Substitutions in an antibody Fv against an endoribonuclease L-PSP family protein

Our target was an endoribonuclease L-PSP family protein: MLFVSGQVPQEGDVIPPDYEGQYRLAWKNVERQLHAAGMSFDNLVKATIYLSDRSLIAQSKGLRASILGERTPAITIVIVGIYDERWLLEIEAVAAA

The starting Fv, with each chain numbered sequentially, was: VH: EVQLQESGPSLVKPSQTLSLTCSVTGDSITRGNWNWIRKFPGNKLEYMGYIFHRGIKHYNPSLKSRISITRDTSKNQYYLQLNSVTTEDTATYYCARLKSWSGESYWGQGTTLTVSS VL: DVLMTQTPLSLPVSLGDQASISCRSSQSLVFVDGDSMLEWYLQKPGQSPKLLIYKASNRASGVPDRFSGSGSGTDFTLKISRVEAEDLGVYYCFQSLYRPFTFGAGTKLELK

Every structure and verdict here reflects a computer prediction of the interface, not a laboratory measurement.

We began with heavy H53->Y + light F101->N. The histidine had rested against target D53 and L88, the phenylalanine against target P17. The flag on this pair was a predicted loss of affinity. No reliable pose emerged, so I couldn't blame either substitution, and the starting design remained our reference, the best so far.

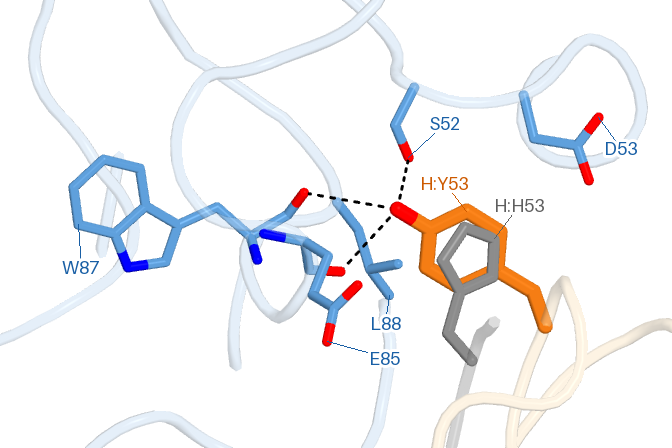
Heavy H53->Y is shown near target D53 and L88, with the old side chain gray, the new one orange and target residues blue. Here and below, any dashes link polar atoms that lie close in one sampled model; the discussion ignores those that don't recur across predictions.

Next came heavy N33->A + heavy H53->L + heavy W101->T + light F31->H. Respectively, these had grazed target P17 and contacted target D53/L88, D18/E20/G21 and P16/G21/L25. For this variant, predicted affinity fell relative to the reference. Its placement was uncertain, perhaps because so much aromatic packing surface was gone.

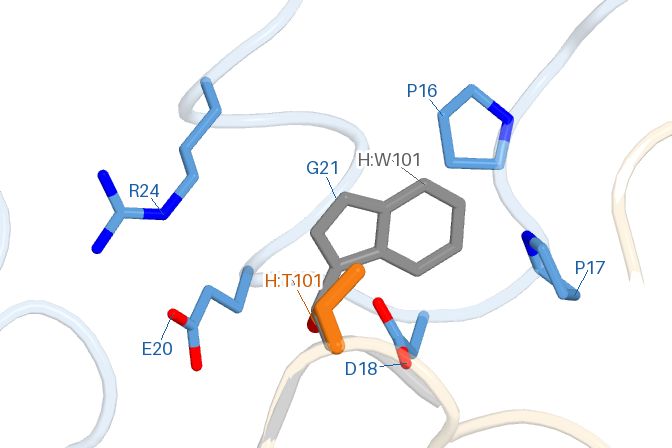
Heavy W101->T is overlaid on the reference pose beside target D18, E20 and G21.

In heavy F52->M + heavy I56->V, the phenylalanine had touched target P17 and L88, the isoleucine target E85 and R86. My read of the prediction: probably a gain in affinity, making this the reference. Methionine kept only target L88, while valine kept both neighbors. Those contacts didn't explain the gain.

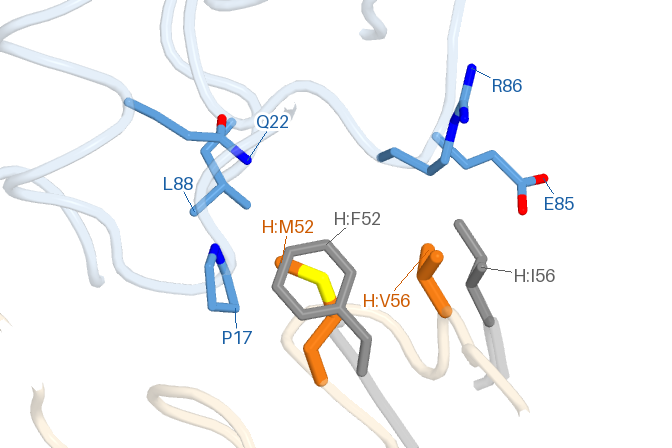
Heavy F52->M + heavy I56->V appear with target P17, E85, R86 and L88.

Heavy Y50->S + heavy W101->K replaced rings lying against target P17 and target D18/E20/G21, respectively. The flag was a large predicted affinity loss, without a dependable pose. Lysine might have suited those acids, but I suspect losing one or both rings mattered more.

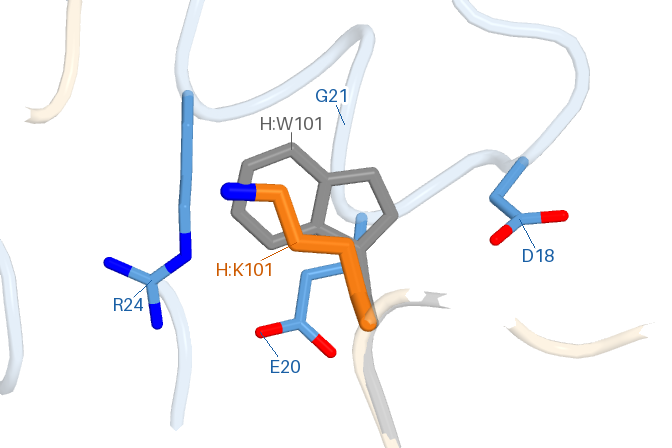
Heavy W101->K is overlaid on the reference pose near target D18, E20 and R24.

Then came heavy R97->N + light R99->M. The former arginine had no consistent contact; the latter hydrogen-bonded to target I15's backbone, close to positively charged target R86. Predicted affinity stayed about level, and the reference stood. Neither replacement held a contact, and heavy W101 left target D18. Relief from repulsion may have offset the lost bond.

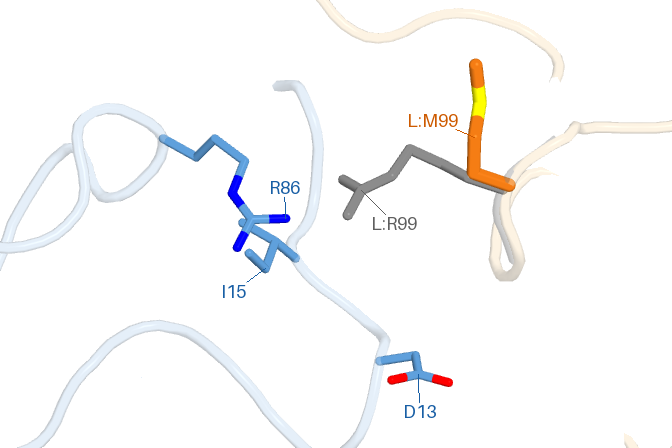
Light R99->M appears with target D13, I15 and R86.

With heavy V56->G + heavy K99->S, the valine had leaned on target E85 and R86, and the lysine had brushed target D18. My read: probably no real difference in modelled affinity, so neither was kept. Glycine only skimmed target E85, but serine hydrogen-bonded to target D18 and heavy R54 gained bonds to the target backbone, possibly compensating.

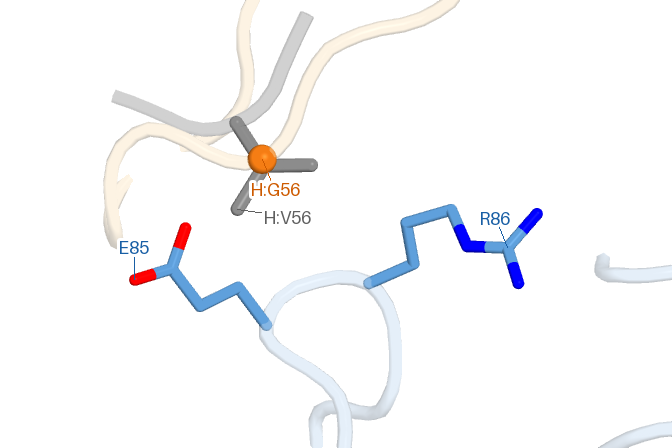
Heavy V56->G appears beside target E85 and R86.

The next design was heavy I29->V + heavy Y50->Q + light Y98->R. The isoleucine had no lasting contact, while the tyrosines lay against target P17 and V14, respectively. The flag was a large predicted affinity gain, and this became the reference. Glutamine and arginine only grazed those partners. However, heavy M52 moved from target L88 to P17, heavy H53 hydrogen-bonded to target D53, and heavy R54 met target S52. The benefit may therefore have been indirect.

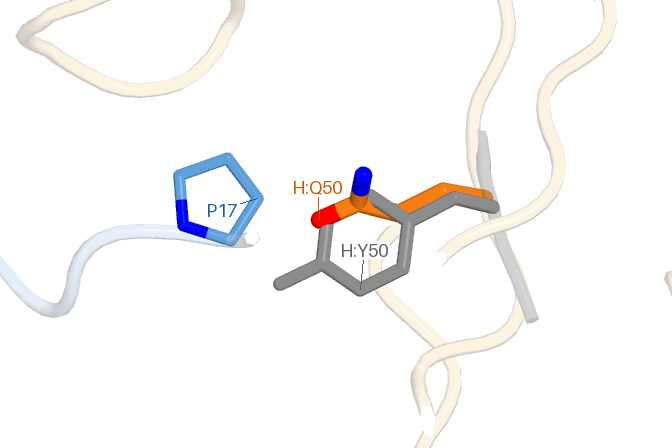
Heavy Y50->Q is shown beside target P17.

Consider heavy R54->K + light F101->Y. The arginine had contacted target S52, E85 and L88 and hydrogen-bonded to the target backbone at I82, D84 and W87; the phenylalanine sat on target P17. Predicted affinity fell sharply below the reference. Tyrosine kept its proline contact, but lysine lost those bonds, plausibly because one amine cannot match arginine's spread of donors.

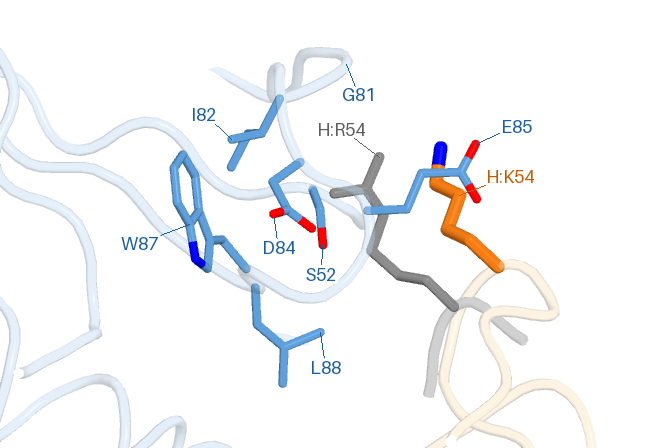
Heavy R54->K appears among target S52, I82, D84 and W87.

Heavy N33->D + heavy H53->D changed residues that had hydrogen-bonded to target P17's backbone and target D53, respectively. My read: probably a large loss in modelled affinity. Heavy D53 bonded to target Q59 instead, heavy D33 sat near target D18, and heavy R54 lost its backbone bonds. Added negative charge likely suited this acidic surface poorly.

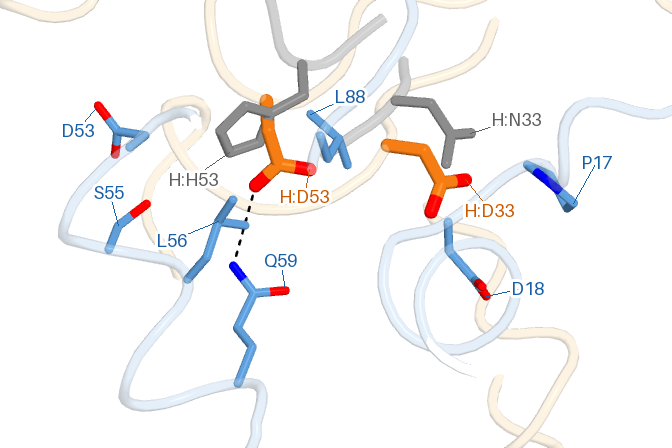
Heavy N33->D + heavy H53->D appear with target P17, D18, D53 and Q59.

Heavy N33->W + heavy H53->F + heavy K99->V + light V30->L replaced those same hydrogen-bonding residues, the lysine grazing target D18, and a valine without stable contacts. The flag was a predicted affinity gain, giving a new reference. Tryptophan covered target P17 and D18, phenylalanine met target D53 and L88, and light R98 gained a salt bridge to target D13. Broad rings may have outweighed the hydrogen bonds, though no substitution was isolated.

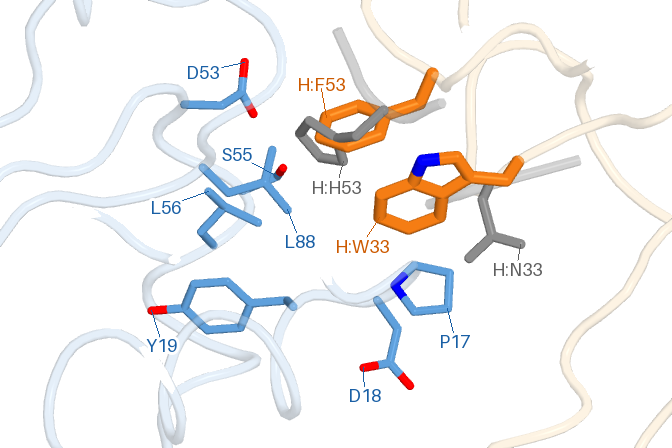
Heavy N33->W + heavy H53->F appear with target P17, D18, D53 and L88.

Next was heavy W33->Q + heavy V56->Y + heavy H58->K + light R99->Y. The heavy residues had touched target P17/D18, E85/R86 and R86, respectively; the arginine bonded to the target backbone at D13 and I15. Expected affinity dropped far below the reference. The pose shifted, glutamine traded packing for a hydrogen bond, lysine faced target R86, and light Y99 disengaged. Lost packing and charge repulsion could both have contributed.

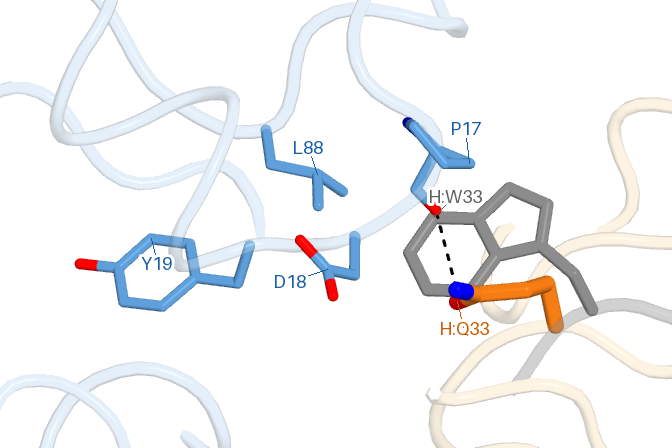
Heavy W33->Q is shown near target P17 and D18.

In heavy M52->R + light D33->E + light L97->Y + light R99->I, methionine had skimmed target E85 and L88, and aspartate target R24. Leucine had rested on target V14, and arginine held the target's D13/I15 backbone. My read: probably a large loss in computed affinity. With no trustworthy pose, the cause stayed unclear.

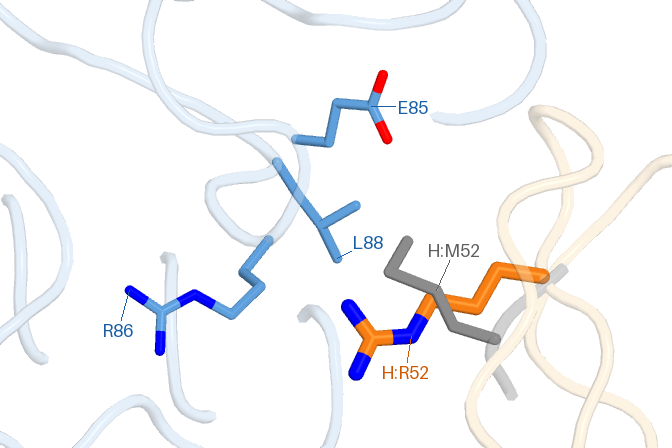
Heavy M52->R appears near target E85, R86 and L88.

Heavy W33->V + heavy H58->E replaced the ring covering target P17 and D18 and the histidine against target R86. The flag was a large predicted affinity loss. Glutamate formed a salt bridge with target R86, but valine scarcely reached target P17. Apparently, that charge pair couldn't make up for the missing ring.

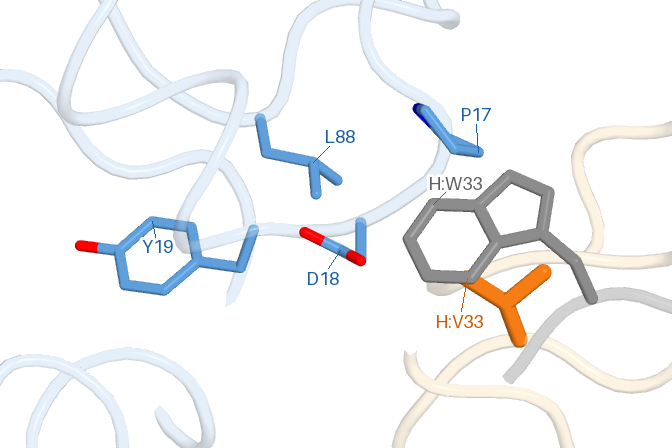
Heavy W33->V is shown near target P17 and D18.

Then came heavy V56->L + light F31->M + light L97->I, at positions touching target E85/R86, P16/G21/L25 and V14, respectively. Predicted affinity fell steeply relative to the reference, and no convincing pose formed. Every replacement was still hydrophobic, suggesting that shape mattered at one or more sites.

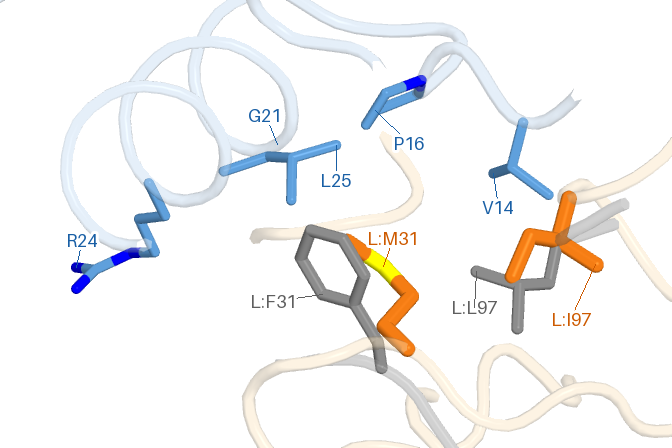
Light F31->M + light L97->I appear with target V14, P16, G21 and L25.

With heavy H58->V + heavy S102->K, the histidine had lain against target R86, and the serine had just reached target D18. My read: probably a gain in modelled affinity, and this became the reference. Valine preserved the packing, while lysine formed salt bridges with target D18 and E20. Those bridges offered a likely explanation, though valine may have helped too.

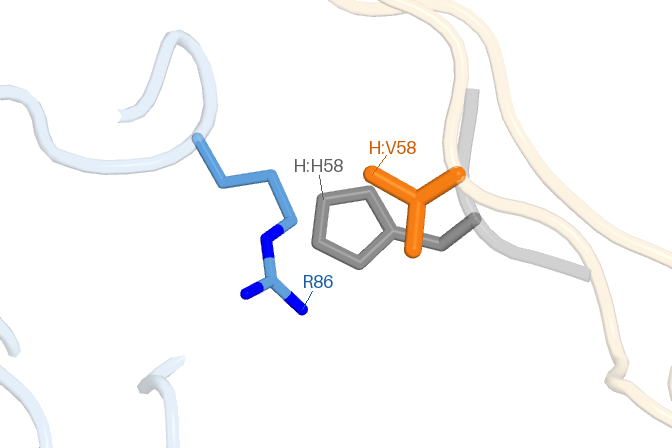
Heavy H58->V is shown beside target R86.

Light S96->V + light R99->T changed a serine brushing target P17 and the arginine bonded to the target's D13/I15 backbone. The flag was a large predicted affinity loss. Valine still only brushed the proline, threonine disengaged, and heavy K102 lost its salt bridges. Since methionine had earlier been tolerated at light 99, I suspect this wider disturbance mattered.

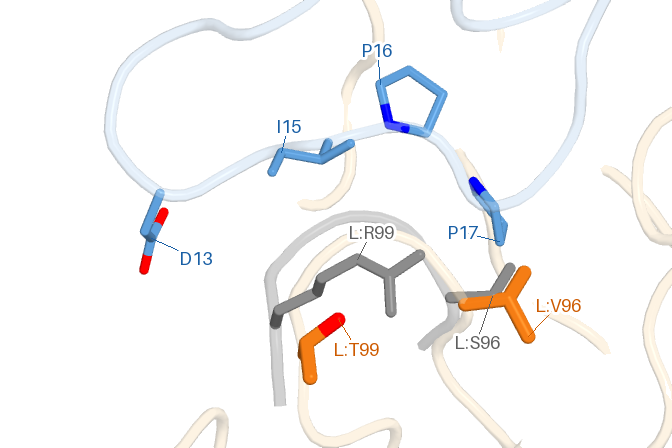
Light S96->V + light R99->T appear with target D13, I15 and P17.

In heavy F53->I + heavy R54->Q, the phenylalanine had spanned target D53, L56 and L88, while the arginine touched target D53 and bonded to target E85's backbone. Predicted affinity fell relative to the reference. Isoleucine kept only target D53, and glutamine bonded to target S52's backbone instead. Both replacements probably lacked reach.

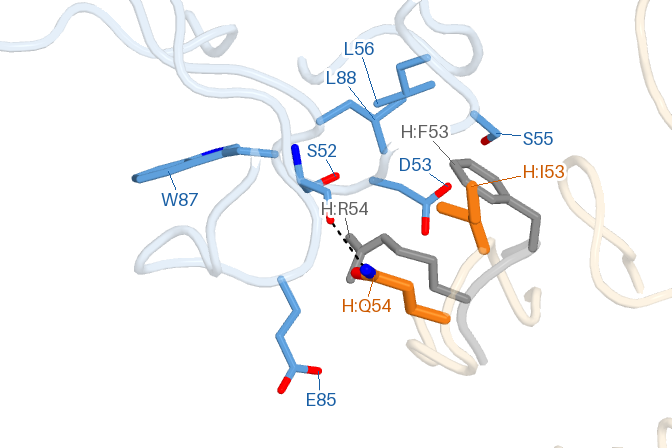
Heavy F53->I + heavy R54->Q appear with target S52, D53, L56, E85 and L88.

The best design overall was thus the reference that gained heavy H58->V + heavy S102->K. It had a confidently modelled interface and was predicted to bind far better than the start: VH: EVQLQESGPSLVKPSQTLSLTCSVTGDSVTRGWWNWIRKFPGNKLEYMGQIMFRGVKVYNPSLKSRISITRDTSKNQYYLQLNSVTTEDTATYYCARLVSWKGESYWGQGTTLTVSS VL: DVLMTQTPLSLPVSLGDQASISCRSSQSLLFVDGDSMLEWYLQKPGQSPKLLIYKASNRASGVPDRFSGSGSGTDFTLKISRVEAEDLGVYYCFQSLRRPFTFGAGTKLELK

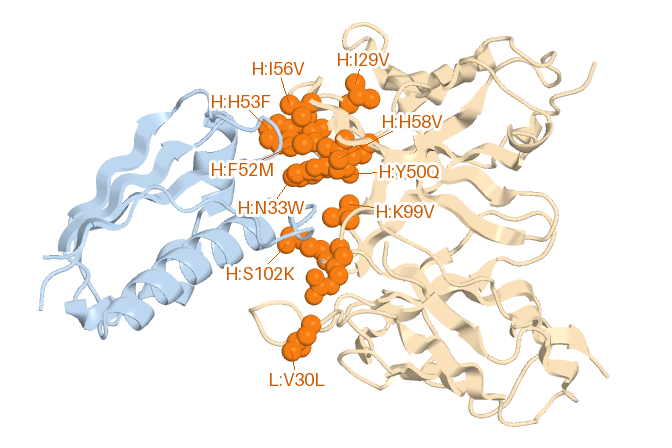
The whole final complex shows the target in pale blue, the binder in pale orange and side chains differing from the start as orange spheres.

So what did this target want? The predictions favored aromatic rings around target P16, P17 and G21, supplied by heavy W33 and W101 and light F31 and F101, with heavy F53 against target L56 and L88. They favored positive charges facing acids: heavy K102 at target D18 and E20, and light R98 at target D13. Heavy R54 and, less certainly, light R99 served as hydrogen-bond partners for the target backbone, while compact valines at heavy 56 and 58 sufficed beside target R86.

They disfavored designs that stripped those rings, shortened heavy R54, put acids at heavy 33 and 53, or placed lysine at heavy 58. Because substitutions always came in groups, each single-position preference remained an inference.